# A minibinder against a Metabacillus DUF2283 protein

The starting design was a helical minibinder of 94 residues, set against the strands and neighbouring loops of a DUF2283 domain-containing protein from Metabacillus. All structures and binding effects described here were computed, and none was measured.

Target sequence: MKAKLSYDSEADMGYIYLNANKEISIDLTEELEVNAFISIDIDKKKTIEGIELSADEAAGLRDLLYKGETYTKTDHPYLKTGHGFSLRISEKAVKSRYRVSGVTFCFAEDEYKGFIGIDLDIPEELS

Starting binder sequence: SSPLERKATELINLLKALIHSDDPYSPQSIEDKNLVKENMGDFLDEAGEKYSPELAEEGRELFERFASKDPYAKSDIYKLAFKARELRREIKEN

Here is the predicted structure of the unmutated complex.
Amino acid sequence: MKAKLSYDSEADMGYIYLNANKEISIDLTEELEVNAFISIDIDKKKTIEGIELSADEAAGLRDLLYKGETYTKTDHPYLKTGHGFSLRISEKAVKSRYRVSGVTFCFAEDEYKGFIGIDLDIPEELS
Amino acid sequence: SSPLERKATELINLLKALIHSDDPYSPQSIEDKNLVKENMGDFLDEAGEKYSPELAEEGRELFERFASKDPYAKSDIYKLAFKARELRREIKEN
Repeated sequence: MKAKLSYDSEADMGYIYLNANKEISIDLTEELEVNAFISIDIDKKKTIEGIELSADEAAGLRDLLYKGETYTKTDHPYLKTGHGFSLRISEKAVKSRYRVSGVTFCFAEDEYKGFIGIDLDIPEELS
Repeated sequence: SSPLERKATELINLLKALIHSDDPYSPQSIEDKNLVKENMGDFLDEAGEKYSPELAEEGRELFERFASKDPYAKSDIYKLAFKARELRREIKEN
């Protein structure tokens, strides 16, 4: 329910851990095709383990570290089952979305700019 | 992908493991830091000669800062990993 987030103020880098109860294991790091300031860390099973945010795309995490963010339940047709969880680091409305595996990246602007959060497909063990 | 691009990926993975390590003094973290120290310099030299001297020089300064600390600062690793990703993109696109 609670999101595991980190922010490094000296590097201006934020991180979202997608499996808070597990030591992270990274086989590959890839930038999003649509936004080079966002990268995903993928394990050997091709599961996204975490999301790294750079510079302006980390701004929402920088501002929210004091608040303790939680996932909220959400329903959208683009999710695998139509149901999932949302994390928002901004109150702005979603204008564009980019989907990679079970993660939907949400942006406040067209052209995949102004990162504001993610929507996650429901994993079977959390139904 | 090219051999140099694969070198970049290997170095980035080592840096990411260090960023997310629970114990920087663990045998695994010590080995990972040593592998970066042993291999990053040659990567930066080749990437600078073939693709971007400017990015490689910036990477060299970050690498020296990373290598000079014991055990390491996460911020140095984040910056070095980001520079390595910028170089990898340059290599991939040219």

Two binder helices formed the interface. On helix 1, K16 made salt bridges with target D41 and E52, while H20 lay against target Y15, Y17 and I24. On helix 4, Y78 and F82 covered target M13 and its surroundings, R85 paired with target E31 and E52, and R89 also paired with E31. Each variant was made from, and compared with, the best design so far, called the incumbent.

## 1. K16F

K16F, in binder helix 1, ranked far worse than the start. The lysine had rested against target I26 and T29 while pairing with D41 and E52. No reliable pose emerged, but phenylalanine presumably left those two carboxylates without the lysine's compensating charge.

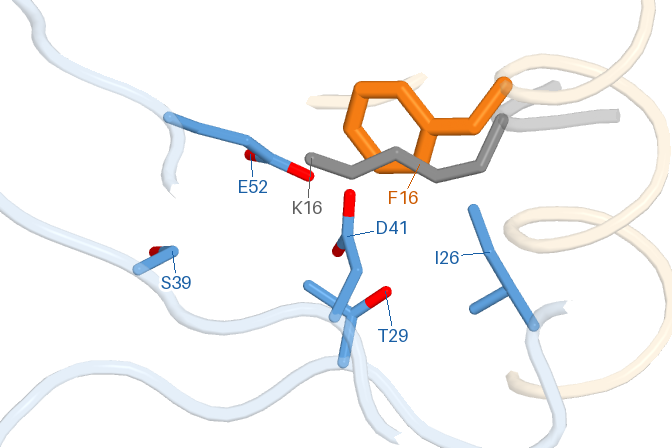
K16F is shown with the old side chain in gray, the new one in orange, and target I26, T29, D41 and E52 in blue. The close-ups each come from a single predicted structure, whose polar contacts are dashed; the text counts only contacts that most of the models share.

## 2. K16R

The predicted effect of K16R was strongly negative. Arginine preserved the charge, yet the complex could not be modelled with confidence. The site between target D41 and E52 may suit lysine's compact ammonium group better than a broad guanidinium.

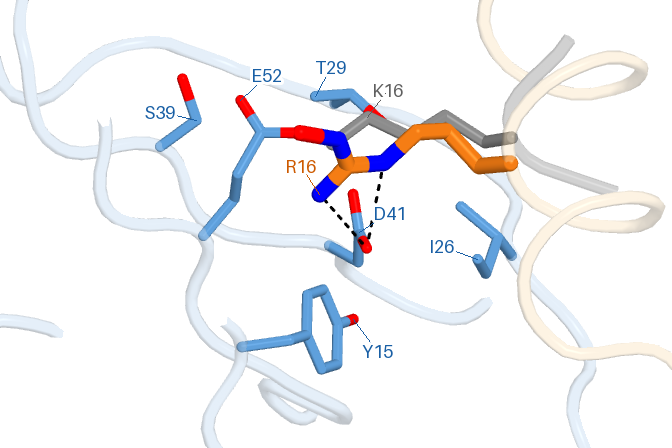
K16R is shown among target Y15, I26, T29, D41 and E52.

## 3. K79E

With K79E, in helix 4, the design was expected to be a much weaker binder. The lysine had contacted target A11, and the variant had no dependable pose. Repulsion from the adjacent target E10 is a plausible cause.

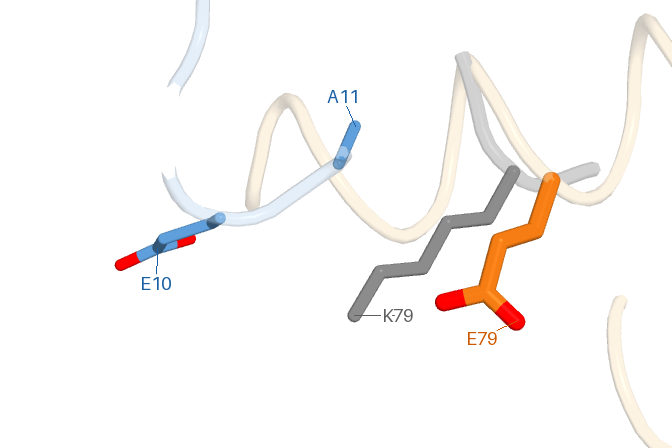
K79E appears beside target E10 and A11.

## 4. Y78W

Y78W, in helix 4, ranked about level with the incumbent and was not retained. Tryptophan kept the tyrosine's contacts with target D8, A11, M13 and E52 and also reached Y15. Elsewhere, binder R85 gained a hydrogen bond while I12 and K16 lost some packing, so the changes may have cancelled.

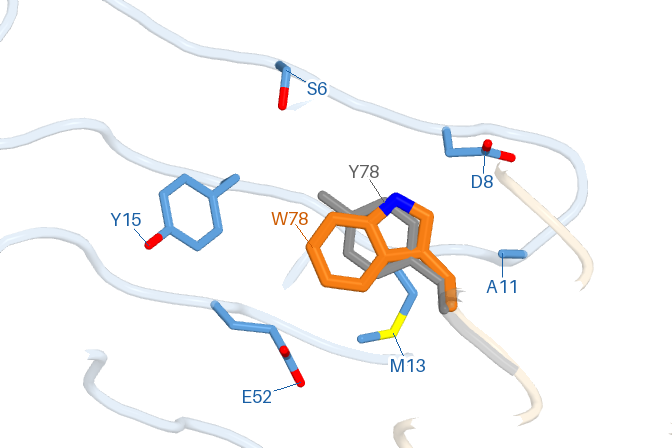
Y78W is drawn with target D8, A11, M13, Y15 and E52.

## 5. R88N

The predicted effect of R88N, in helix 4, was neutral, and the incumbent stayed. Arginine had donated a hydrogen bond to the backbone of target T29, whereas asparagine made no lasting contact. That bond seemed dispensable, although a new one between binder K16 and target S39 may have compensated.

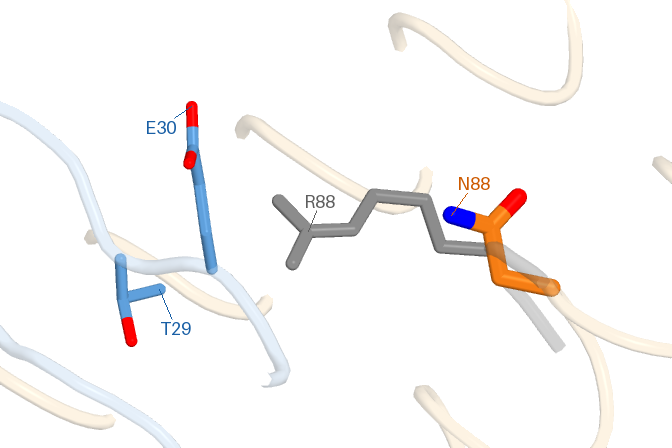
R88N is shown near target T29 and E30.

## 6. T9N

T9N, in helix 1, was superior by the score and became the incumbent. Both threonine and asparagine only grazed target L28, and binder F82 lost its contact with target S54. These contacts did not explain the gain.

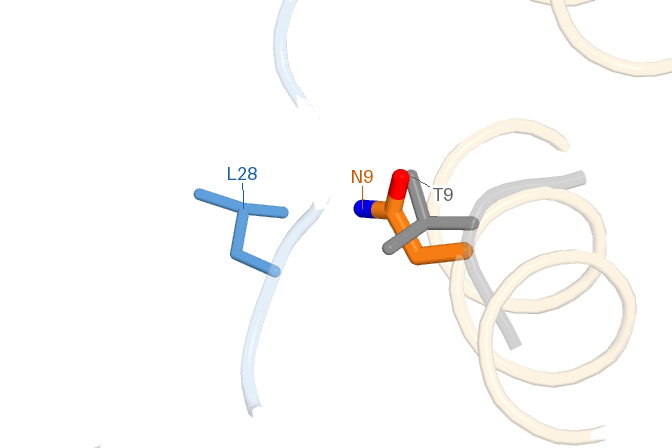
T9N appears next to target L28.

## 7. R89K

R89K, in helix 4, ranked worse than the T9N incumbent. In that design the arginine lightly brushed target E31 and A36, but lysine held no steady contact. Binder R88 also lost a salt bridge to E31, suggesting poorer pairing around this acid despite the conserved charge.

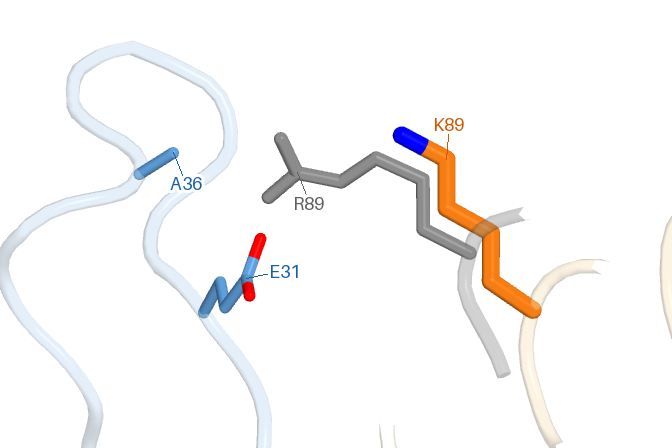
R89K is drawn with target E31 and A36.

## 8. R85K

R85K, in helix 4, was expected to give a weaker binder. Arginine had bridged target E31 and E52 and hydrogen-bonded to the backbone of A36. Lysine kept the E52 bridge and bonded to target S39, but lost the E31 bridge and the A36 bond. Its smaller charged group apparently could not span both acids.

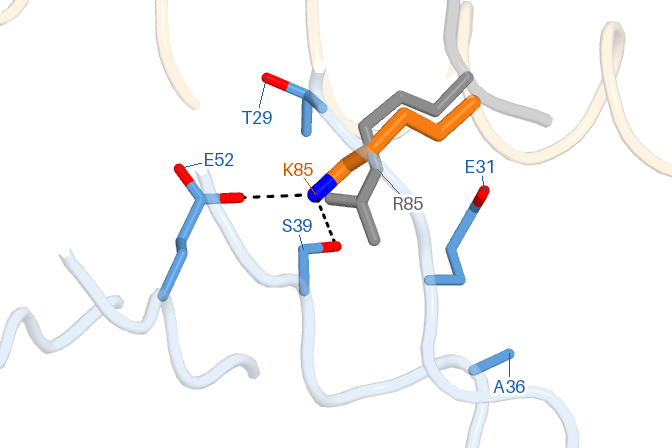
R85K is shown among target E31, A36, S39 and E52.

## 9. K92R

The predicted effect of K92R was positive, making T9N/K92R the incumbent. Near the end of helix 4, lysine had found no stable partner, whereas arginine formed a salt bridge with target E30, probably through its longer reach. Binder R89 also regained its bridge to target E31 as R88 lost its own.

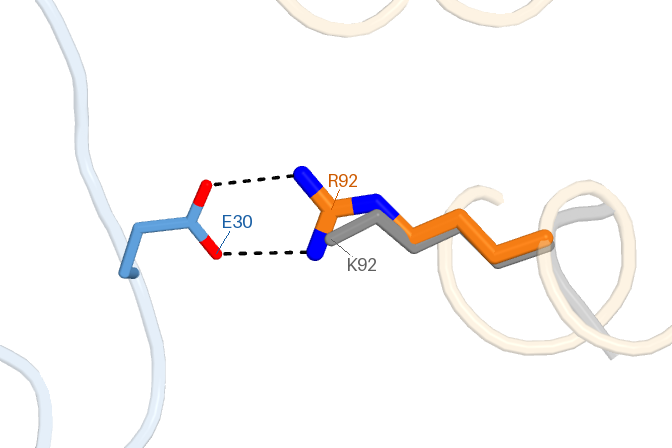
K92R appears beside target E30.

## 10. R88E

R88E was far inferior by the score. It removed the arginine bonded to the backbone of target T29 and yielded no trustworthy pose. Since asparagine had been tolerated here, the likelier problem was a negative charge close to target E30 and E31.

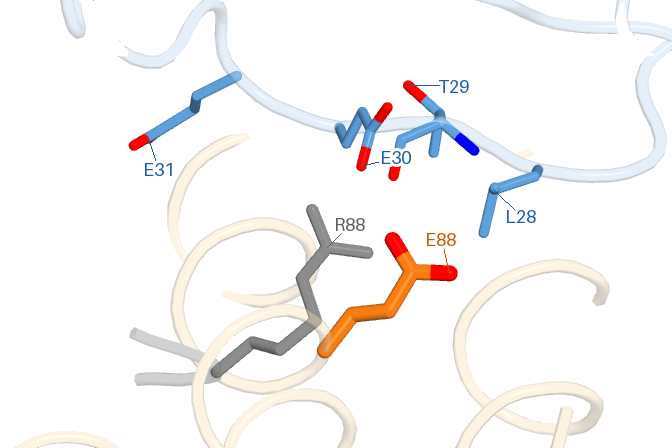
R88E is drawn with target L28, T29, E30 and E31.

## 11. R85L

R85L ranked far worse, and its placement on the target was uncertain. Leucine cannot reproduce arginine's salt bridges to target E31 and E52, and a hydrocarbon side chain was probably a poor neighbour for those acids.

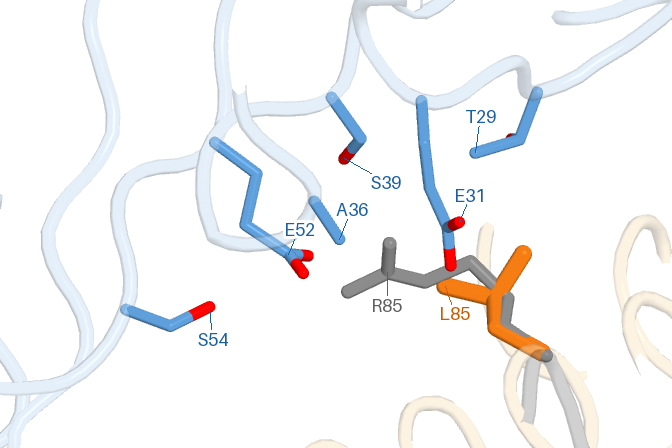
R85L, laid onto the earlier design's pose, is shown near target E31, S39 and E52.

## 12. R85N

R85N had a large negative predicted effect. Asparagine hydrogen-bonded to target E31, but both salt bridges disappeared, as did the packing of binder F82 against target F37. Polarity without charge or length appeared insufficient.

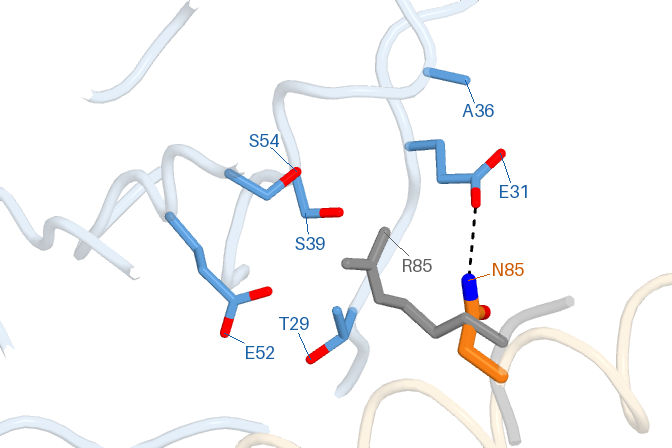
R85N appears among target T29, E31, S39 and E52.

## 13. R85V

The R85V variant was expected to be a much weaker binder, and no convincing pose was found. Like leucine, valine offered no charge to target E31 and E52. Its branching near the backbone may also have disfavored the helix.

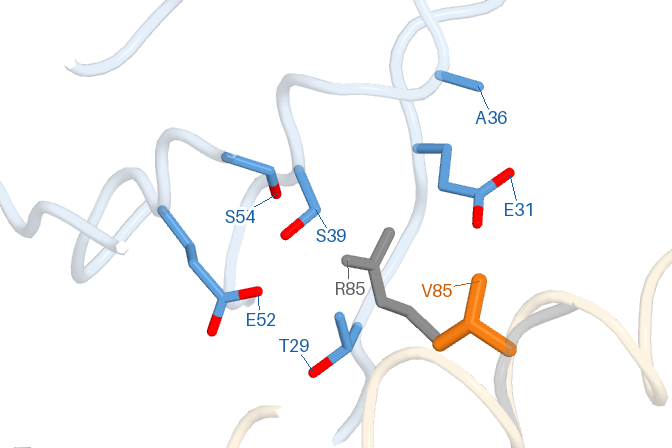
R85V, superimposed on the earlier design's pose, is drawn with target E31, A36 and E52.

## 14. R89P

By the score, R89P was greatly inferior. The mutation removed the arginine paired with target E31 and left the binding pose unresolved. Proline lacks a backbone amide hydrogen, so disruption of helix 4 could explain why it cost more than lysine had.

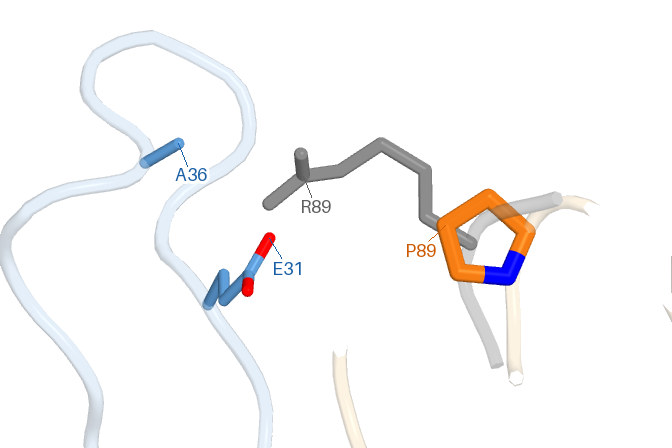
R89P is shown beside target E31 and A36.

## 15. A47V

A47V left the ranking essentially unchanged and was not carried forward. At this helix 2 position, neither alanine nor valine made sustained contact with the target, and the added bulk seemed to be tolerated.

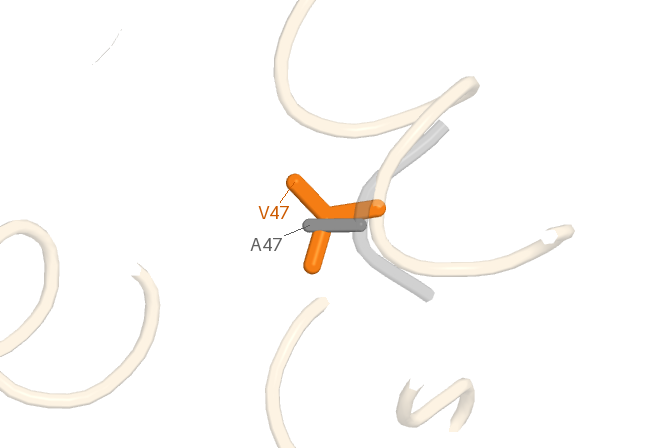
A47V is shown with no target residue near enough to draw.

## 16. R85K

R85K, now made on T9N/K92R, again ranked worse. Lysine once more paired with target E52 and bonded to S39, giving up the E31 bridge. Binder R88 picked up a bridge to E31, apparently without making up the loss. Retaining the charge probably made lysine less costly than the uncharged replacements.

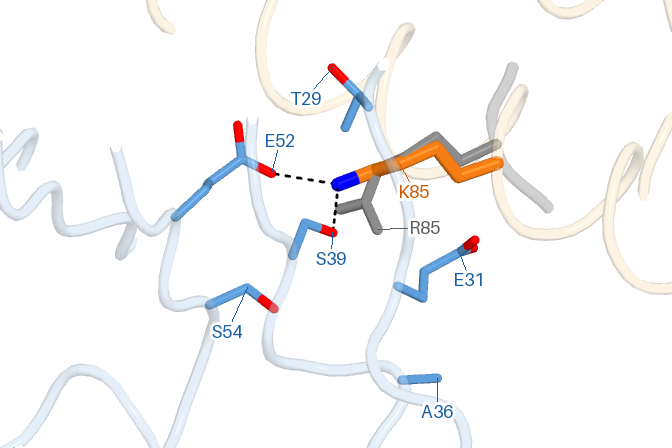
R85K appears with target E31, S39, E52 and S54.

## 17. S75R

For S75R, in helix 4, the predicted effect was strongly negative. Arginine replaced serine's hydrogen bond to target E10 with a salt bridge and still lay against E10 and A11. However, binder K79 lost its contact with A11. Crowding at this target loop may have outweighed the new charge pair.

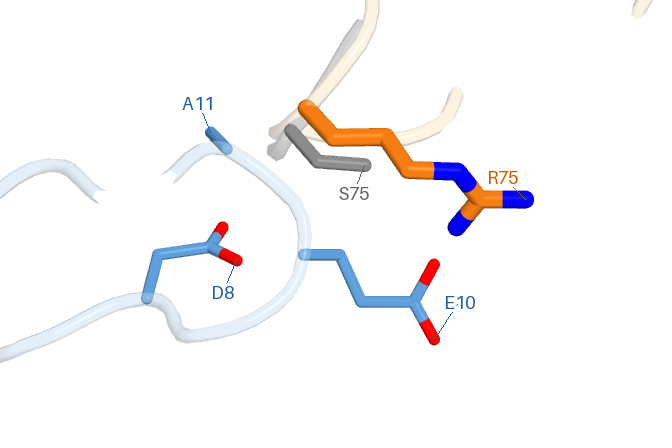
S75R is drawn beside target D8, E10 and A11.

## 18. R85H

R85H ranked far worse than the incumbent. Histidine rested against target T29 and bridged neither E31 nor E52. Being shorter than arginine and mostly uncharged at neutral pH, it probably lacked both the reach and the charge for this site.

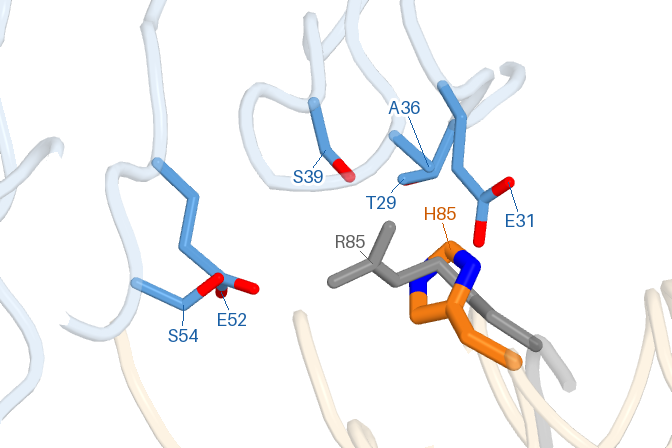
R85H is shown among target T29, E31, S39 and E52.

## 19. N13K

N13K, in helix 1, was expected to give a stronger binder and was kept. Asparagine had hydrogen-bonded to the backbone of target D27, whereas lysine lay along that residue and formed a salt bridge with its carboxylate. Binder N9 also settled against target L28. Both changes plausibly helped seat the helix on this strand.

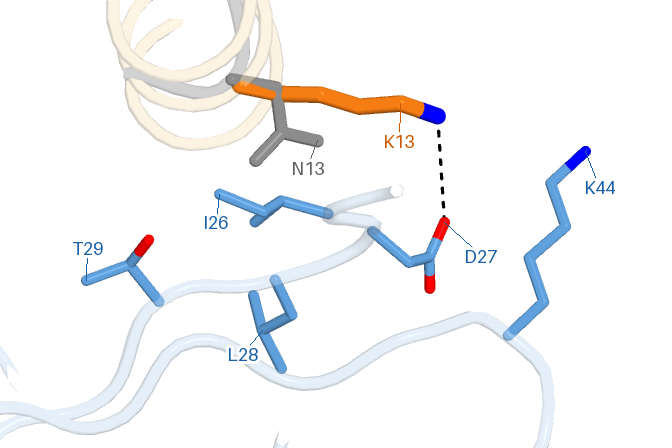
N13K appears with target I26, D27, L28 and T29.

## The final design and what the target wants

The best design overall was T9N/N13K/K92R, which ranked far better than the start and had a confidently predicted interface.

Final binder sequence: SSPLERKANELIKLLKALIHSDDPYSPQSIEDKNLVKENMGDFLDEAGEKYSPELAEEGRELFERFASKDPYAKSDIYKLAFKARELRREIREN

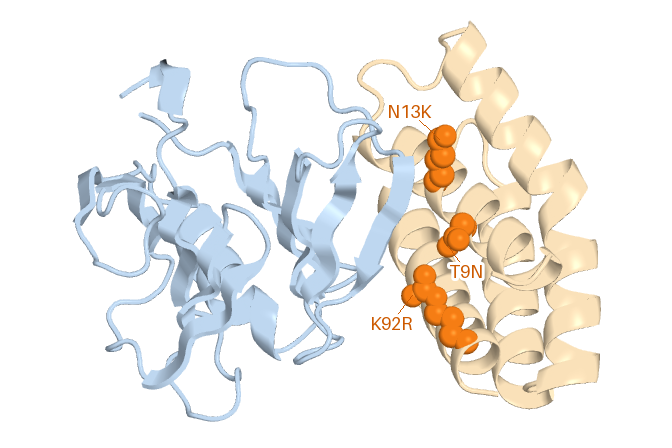
The final complex is shown with the target in pale blue, the binder in pale orange, and the T9N/N13K/K92R side chains as orange spheres.

The predictions favored positive side chains fitted individually to the target's acids. At the centre, these were binder K16 for target D41 and E52, and binder R85 for target E31 and E52. Further out, binder K13, R89 and R92 paired with target D27, E31 and E30, respectively. Lysine and arginine were not interchangeable: lysine was preferred at position 16, and arginine at 85, 89 and 92.

Rings supplied much of the modelled packing, with binder H20 against target Y15 and Y17, and binder Y78 and F82 around target M13. Of these, only position 78 was varied, and it accepted tryptophan. Asparagine was favored over threonine at binder position 9, for unclear reasons.

On the binder, the predictions argued against glutamate at 79 or 88, uncharged residues at 16 or 85, proline at 89, and a bulky arginine in place of the small serine at 75.